User: The target is the bacterial 2-oxoglutarate ferredoxin oxidoreductase subunit delta.

Target sequence: MKAEIFLKSERCKGCGICVAFCPKKVLAIDALGRCSIVNPDECIACGQCELRCPDYAIFVDKKKVAK

Starting minibinder: SPEMKRRFRESFERLGETVREILREIAAEGGDEEEALRQMEKFFEVHLTAREFLGVSREDIRRMANDMLDFLKELGFSDEVIEKLKRKHREILN

Modelled complex:
């Protein structure tokens, strides 16, 4: 599964919920205390990060998958 | 982690303001009802997360969620959108 992840880093307050709920460790908190994308190729487009972000700072755009 | 919980609480306390800003933008850009539904789905999921990790009461979540639905009406979104959200999220709203 491929997905594009878009971050509005200025909104992110660094709670880490997206990192905790990512099953593939795609995300991490960087040195500035904000969400960053560290393993983009591991994303399975589950959307858990987007659905749980209280700052509305992360978005997942799913791509079509081969059948 | 106590720090993760603290930071989440801070963001959750501002959630209503954040979502209202987003919904105002959607309304100003043509009132895309599907986008509004997506944002409301996120709103509800963040509240379920807050209940699980912060212990926010069901009554408080219900009040905040119903207030947001009233805001959608104020922005001019259709009654069909409102009813769809109420039907889908009945446990939270009732």
């Amino acid at each position: 599964m491929k997905a594009e992840i878009f971050l509005k880093s200025e909104r992110c307050k660094g709670c880490g919920i997206c990192v905790a709920f990512c099953p593939k460790k795609v995300l991490a908190i960087d040195a500035l205390g904000r969400c960053s994308i560290v393993n983009p190729d591991e994303c399975i487009a589950c959307g858990q990060c987007e659905l749980r972000c209280p700052d509305y700072a992360i978005f997942v755009d799913k791509k079509k998958v081969a059948k | 982690s106590p720090e993760m919980k603290r930071r989440f609480r801070e963001s959750f306390e501002r959630l209503g303001e954040t979502v209202r800003e987003i919904l105002r933008e959607i309304a100003a850009e043509g009132g895309d009802e599907e986008e509004a539904l997506r944002q409301m789905e996120k709103f509800f999921e963040v509240h379920l997360t807050a209940r699980e990790f912060l212990g926010v009461s069901r009554e408080d979540i219900r009040r905040m969620a119903n207030d947001m639905l009233d805001f959608l009406k104020e922005l001019g979104f259709s009654d069909e959108v409102i009813e769809k959200l109420k039907r889908k999220h009945r446990e939270i709203l009732n």

Model: All the structures and effects that follow are computed predictions, untested by experiment.

User: Binder residue E45, in helix 2, rests against target L51. What does E45Y do?

Model: Predicted affinity increases, and this becomes the working design. Y45 still meets L51, and an aromatic ring probably covers that leucine better than a charged carboxylate does.

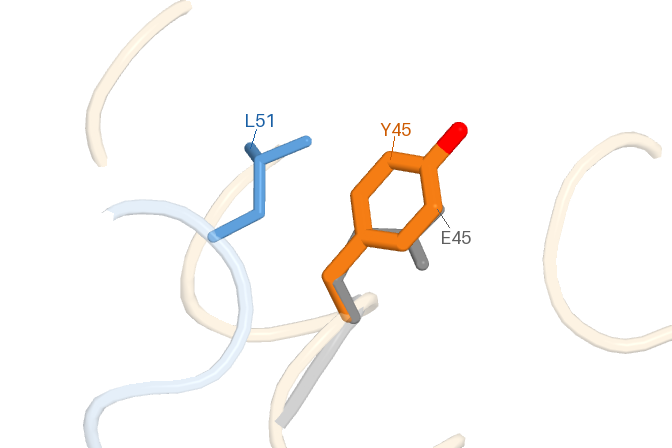
E45Y beside target L51, with the old side chain gray, the new one orange and target residues blue. Dashes in these pictures mark polar contacts in a single prediction; a bond that most other predictions lack is treated as absent in the text.

User: The backbone of binder Q39, in helix 2, hydrogen-bonds to target Y56. What about Q39T?

Model: Predicted affinity is essentially unchanged, so Q39 stays. Threonine adds some contact with Y56 and keeps the bond, which needs no particular side chain.

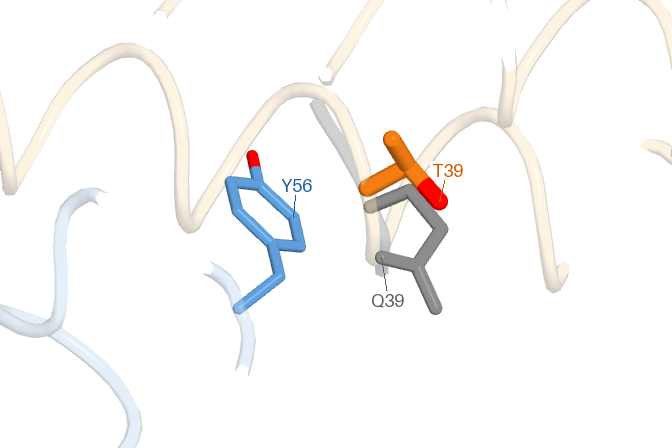
Q39T beside target Y56.

User: F8 in helix 1 touches target C15, I17 and P54, while V46 in helix 2 touches target R52 and P54. What happens with F8N/V46W?

Model: Predicted affinity decreases sharply, and the pair is dropped. The model cannot place the binder reliably. Losing a hydrophobic ring or crowding the valine's site could each be responsible.

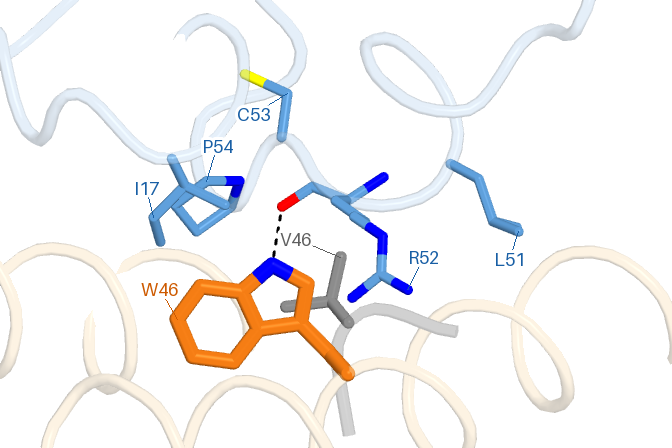
V46W with target I17 and L51 through P54.

User: M4 in helix 1 lies against target G16, and Y45 against target L51. How does M4H/Y45W fare?

Model: It leaves predicted affinity about level and is not kept. H4 touches C15 instead and W45 also reaches R52, but binder F43 loses its backbone bond to target Y56. Gains and losses may cancel.

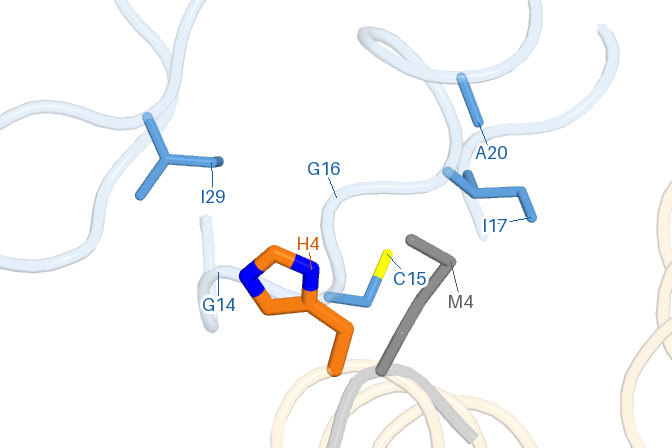
M4H near target C15, G16 and I17.

User: D67, in binder helix 3, has no lasting contact with the target. And D67E?

Model: There is no appreciable change in predicted affinity, so D67 remains. Glutamate keeps the charge and likewise makes no stable contact.

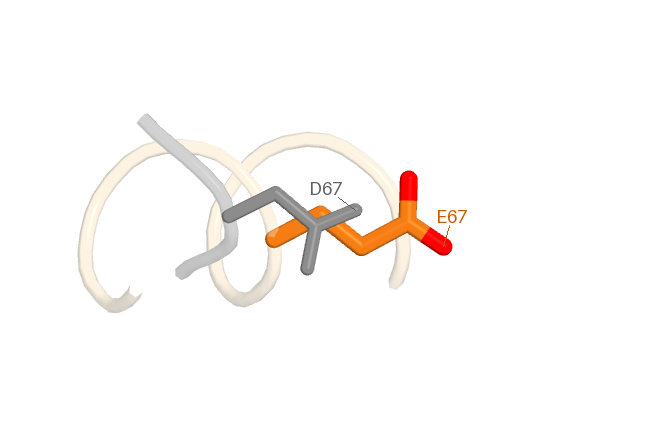
D67E, with no target residue close enough to draw.

User: Back to F8, against target C15, I17 and P54. What does F8M do?

Model: Predicted affinity decreases, so phenylalanine stays. Methionine reaches C15 and I17 but misses P54, and binder F53 loses target I17. A flexible chain seems to fill this hydrophobic patch less well than a broad ring.

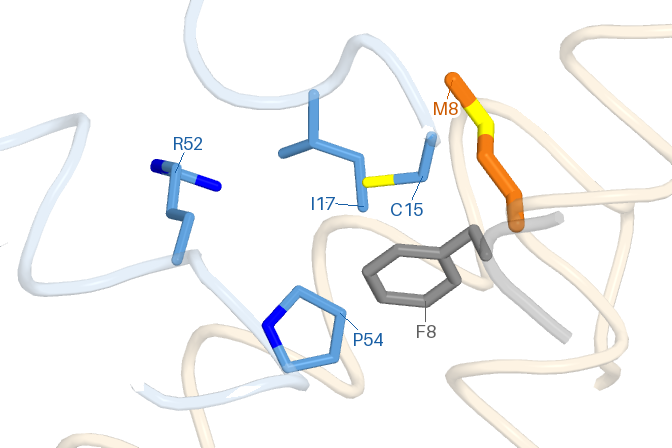
F8M with target C15, I17, R52 and P54.

User: R7 in helix 1 touches target G14 and C15 and hydrogen-bonds to the backbone of K13. T49 in helix 2 touches target I17 and hydrogen-bonds to R52. What about R7K/T49W?

Model: A large increase in predicted affinity makes this the working design. K7 keeps only C15, while W49 spreads across I17, F21 and R52. Binder V46 also gains a backbone-to-backbone bond with target L51. Burying more surface under the indole plausibly outweighs the lost hydrogen bonds, though neither mutation is seen alone.

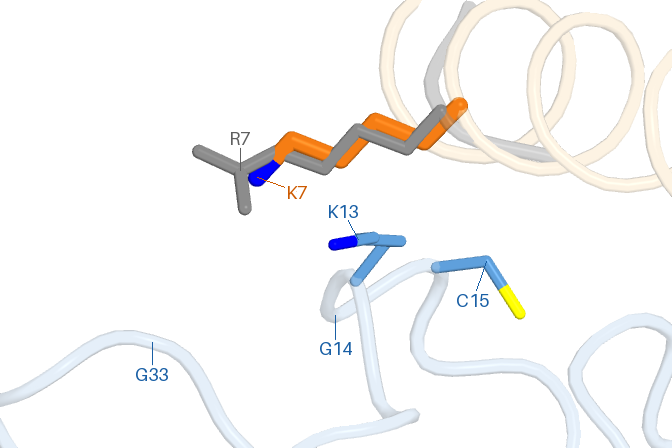
R7K near target K13, G14 and C15.

User: F43, in helix 2, bonds to target Y56 through its backbone. What follows from F43D?

Model: Predicted affinity holds roughly steady, and F43 is retained. Aspartate preserves the bond, suggesting that the main chain supplies the contact here.

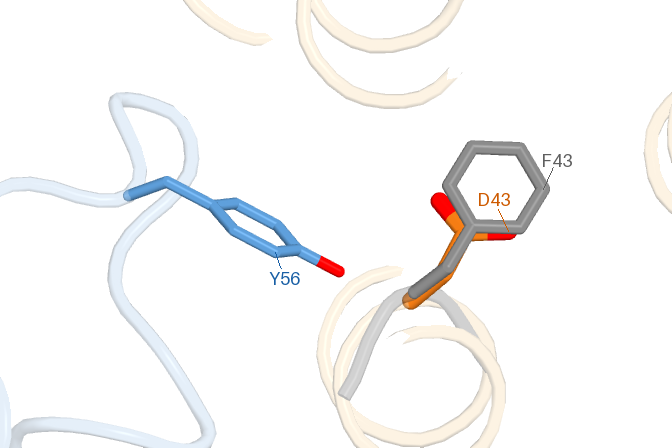
F43D beside target Y56.

User: F12, in helix 1, only grazes target P54. What does F12H do?

Model: Predicted affinity decreases steeply, and the mutation is discarded. Histidine also just grazes P54, so the contacts don't explain it. Phenylalanine may support the binder's own fold.

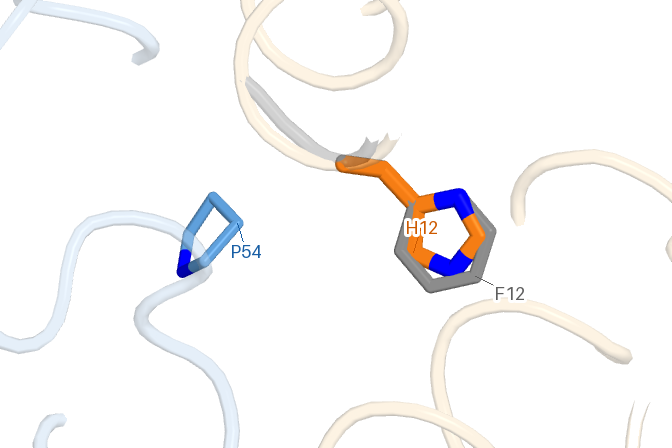
F12H near target P54.

User: K42, in helix 2, lies against target E50 and Y56 and forms a salt bridge with E50. How about K42N?

Model: Predicted affinity increases, and N42 joins the working design. It hydrogen-bonds to E50 and still touches both residues. Binder R38 now forms salt bridges with target E50 and D61 and bonds to the backbone of V60. The shorter, neutral amide may let that arginine take over the acidic patch.

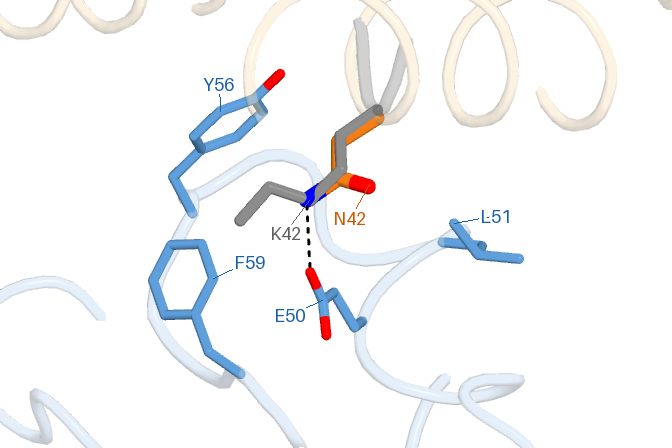
K42N with target E50, L51, Y56 and F59.

User: L15 in helix 1 contacts target P54 and Y56. V46 contacts target R52 and P54, besides its backbone bond to L51. What about L15T/V46I?

Model: The pair decreases predicted affinity and is set aside. T15 still touches Y56 and bonds to the backbone of P54. I46 meets R52, C53 and Y56 but gives up P54 and the L51 bond. Binder Q39 and N42 also lose Y56. Poorer packing around the proline and tyrosine is a likely cause, with either mutation possibly to blame.

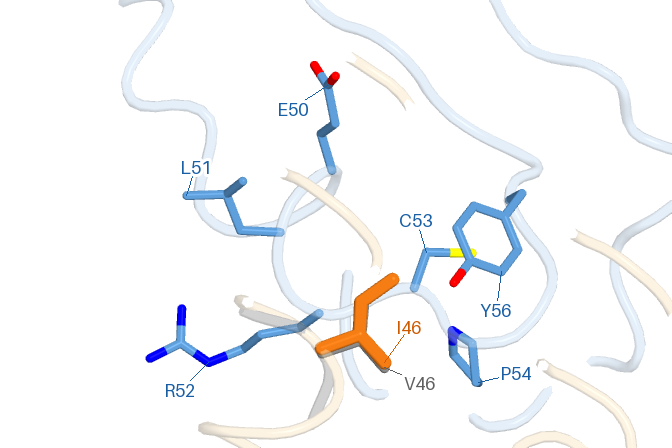
V46I with target E50 through P54 and Y56.

User: V19, in helix 1, sits against target Y56. And V19P?

Model: Predicted affinity decreases greatly, so valine stays. P19 still touches Y56, but binder L15 loses target P54 and Y56, and F8 loses target C15. Proline lacks the backbone NH a helix needs and probably distorts this one.

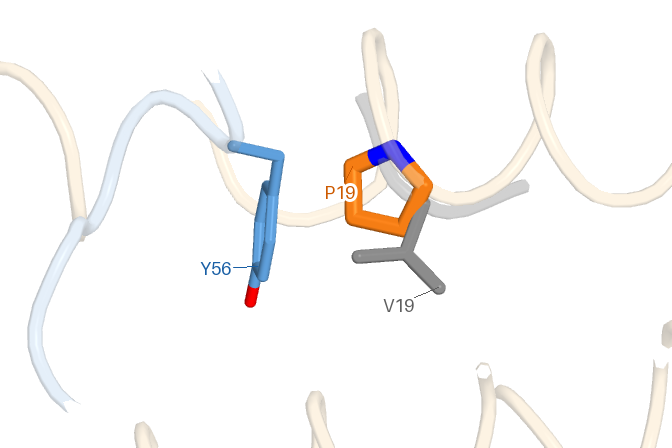
V19P beside target Y56.

User: S11, in helix 1, touches target P54 and hydrogen-bonds to D55. What does S11Q do?

Model: A large decrease in predicted affinity rules it out. Glutamine keeps both interactions and reaches K13, yet binder M4, F8 and Q39 lose target I17, C15 and Y56, respectively. The longer side chain may push the binder out of its close fit.

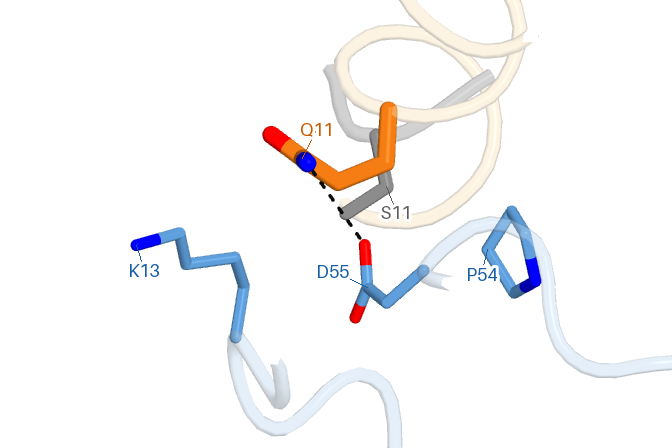
S11Q with target K13, P54 and D55.

User: Q39 and F43 both make backbone bonds to target Y56, and Q39 now also rests against it. What happens with Q39T/F43Y?

Model: Predicted affinity increases, and both mutations enter the working design. The contacts at these positions stay the same and offer no explanation. Q39T alone was neutral in an earlier background, which hints at Y43 or the combination without settling it.

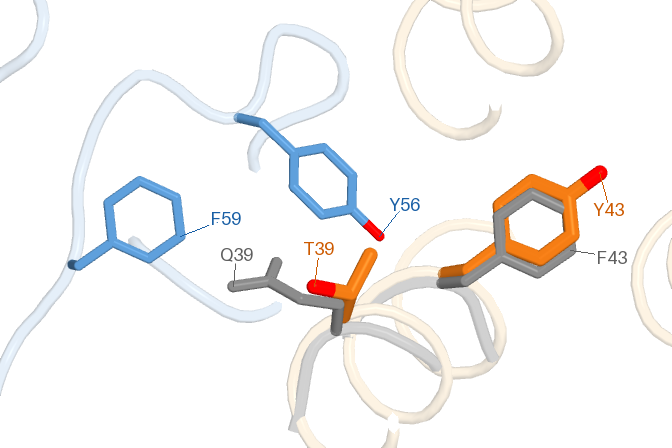
Q39T/F43Y with target Y56 and F59.

User: M4 now touches target G16 and I17, and F12 brushes target P54. How does M4F/F12L fare?

Model: Predicted affinity decreases markedly, and neither is kept. F4 adds C15 and L12 still brushes P54, so the contacts show no clear cause. The result echoes F12H, but F4 could also contribute.

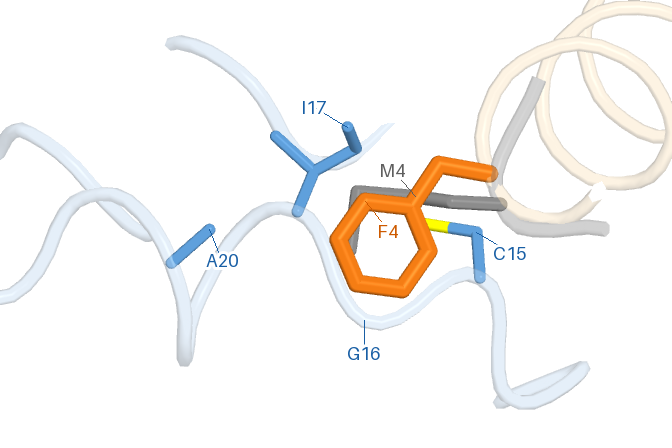
M4F with target C15, G16, I17 and A20.

User: V46 touches target R52 and P54 and bonds to the L51 backbone, while W49 covers target I17, F21 and R52. What about V46W/W49M?

Model: This brings a steep decrease in predicted affinity and is dropped. W46 touches I17, R52 and P54, bonding to the backbone of R52 instead of L51. M49 retains only R52, and binder F8 shifts from target C15 and P54 to F21. Moving the bulky ring apparently disrupts the shared packing, though the two effects cannot be separated.

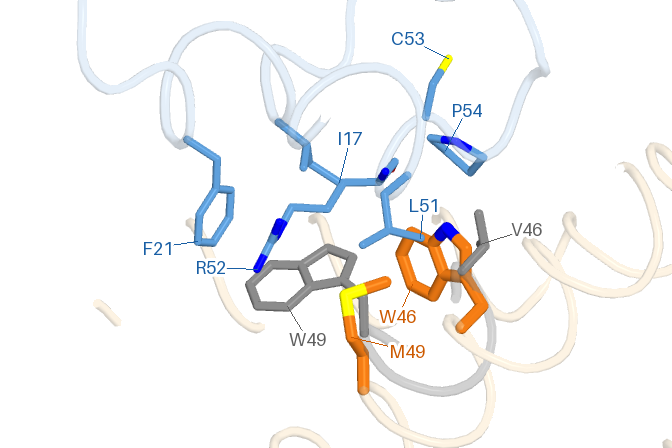
V46W/W49M with target I17, F21 and L51 through P54.

User: In helix 1, F8 contacts target C15 and P54, and T18 contacts target Y56. What does F8I/T18M do?

Model: Predicted affinity decreases drastically, so the working design stands. No dependable binding arrangement emerges. Losing the ring at 8 would fit the earlier results, but M18 may share the blame.

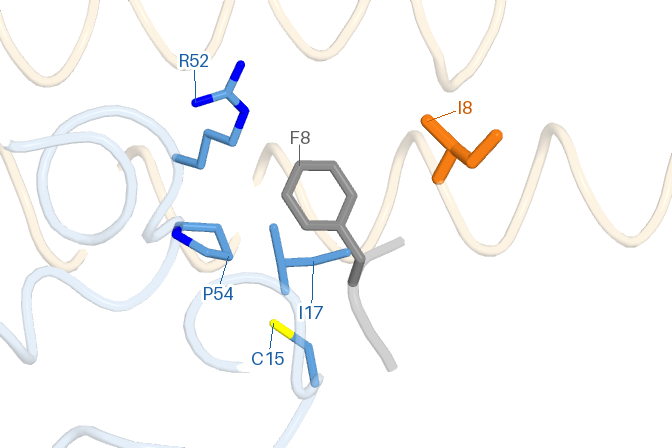
F8I overlaid on the earlier design's pose, with target C15, I17, R52 and P54.

User: N42 hydrogen-bonds to target E50 and touches E50 and Y56. And N42S?

Model: Predicted affinity decreases sharply, so asparagine stays. Serine touches L51 and Y56 but loses E50, and binder R38 lets go of target V60 and D61. Serine is probably too short to sustain this polar network.

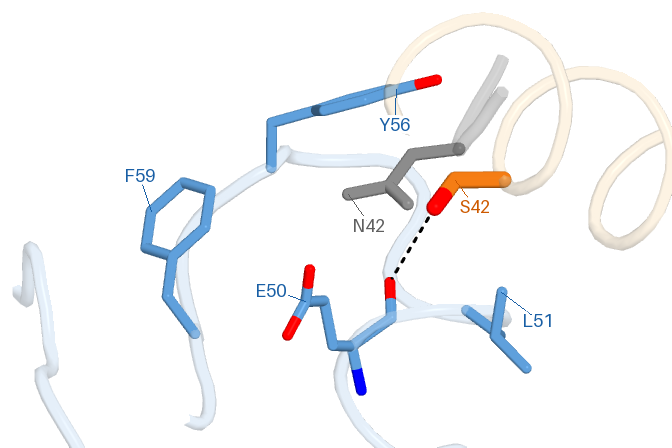
N42S with target E50, L51, Y56 and F59.

User: Which design is best overall?

Model: The one carrying R7K/Q39T/K42N/F43Y/E45Y/T49W. Its predicted affinity is far above the starting design's, and its interface is modelled with confidence.

Final sequence: SPEMKRKFRESFERLGETVREILREIAAEGGDEEEALRTMENYFYVHLWAREFLGVSREDIRRMANDMLDFLKELGFSDEVIEKLKRKHREILN

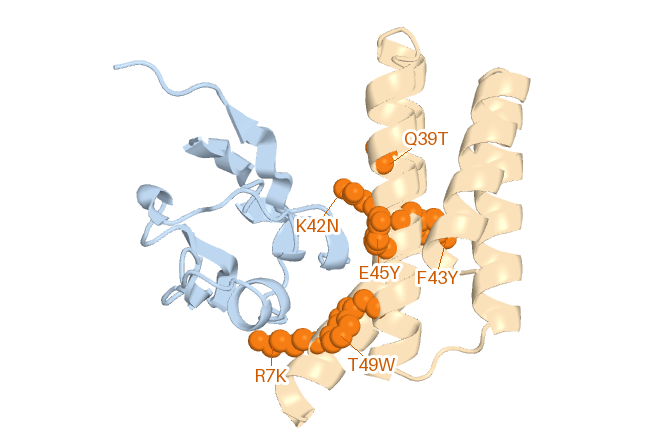
The final complex, with the target pale blue, the binder pale orange and the side chains that differ from the start as orange spheres.

User: What does this target want from a binder?

Model: The predictions favor two helices covering its hydrophobic surface. On helix 1, they favor phenylalanine at 8 against target C15 and P54, a small serine at 11 bonding to target D55, and L15 and V19 against target Y56. F12 seems worth keeping despite its slight contact.

On helix 2, they favor an aromatic at 45 over target L51, a compact valine at 46, and tryptophan at 49 across target I17, F21 and R52, although W49 arrives together with K7. Asparagine at 42 bonds to target E50, alongside R38 bridging target E50 and D61. Positions 39 and 43 hold target Y56 through their backbones and tolerate some variety, with T39 and Y43 favored as a pair.

The predictions argue against replacing F8 or F12, lengthening S11, shortening N42 to serine, or putting proline at 19. Larger residues at 46 also look risky, though they appear only alongside other mutations.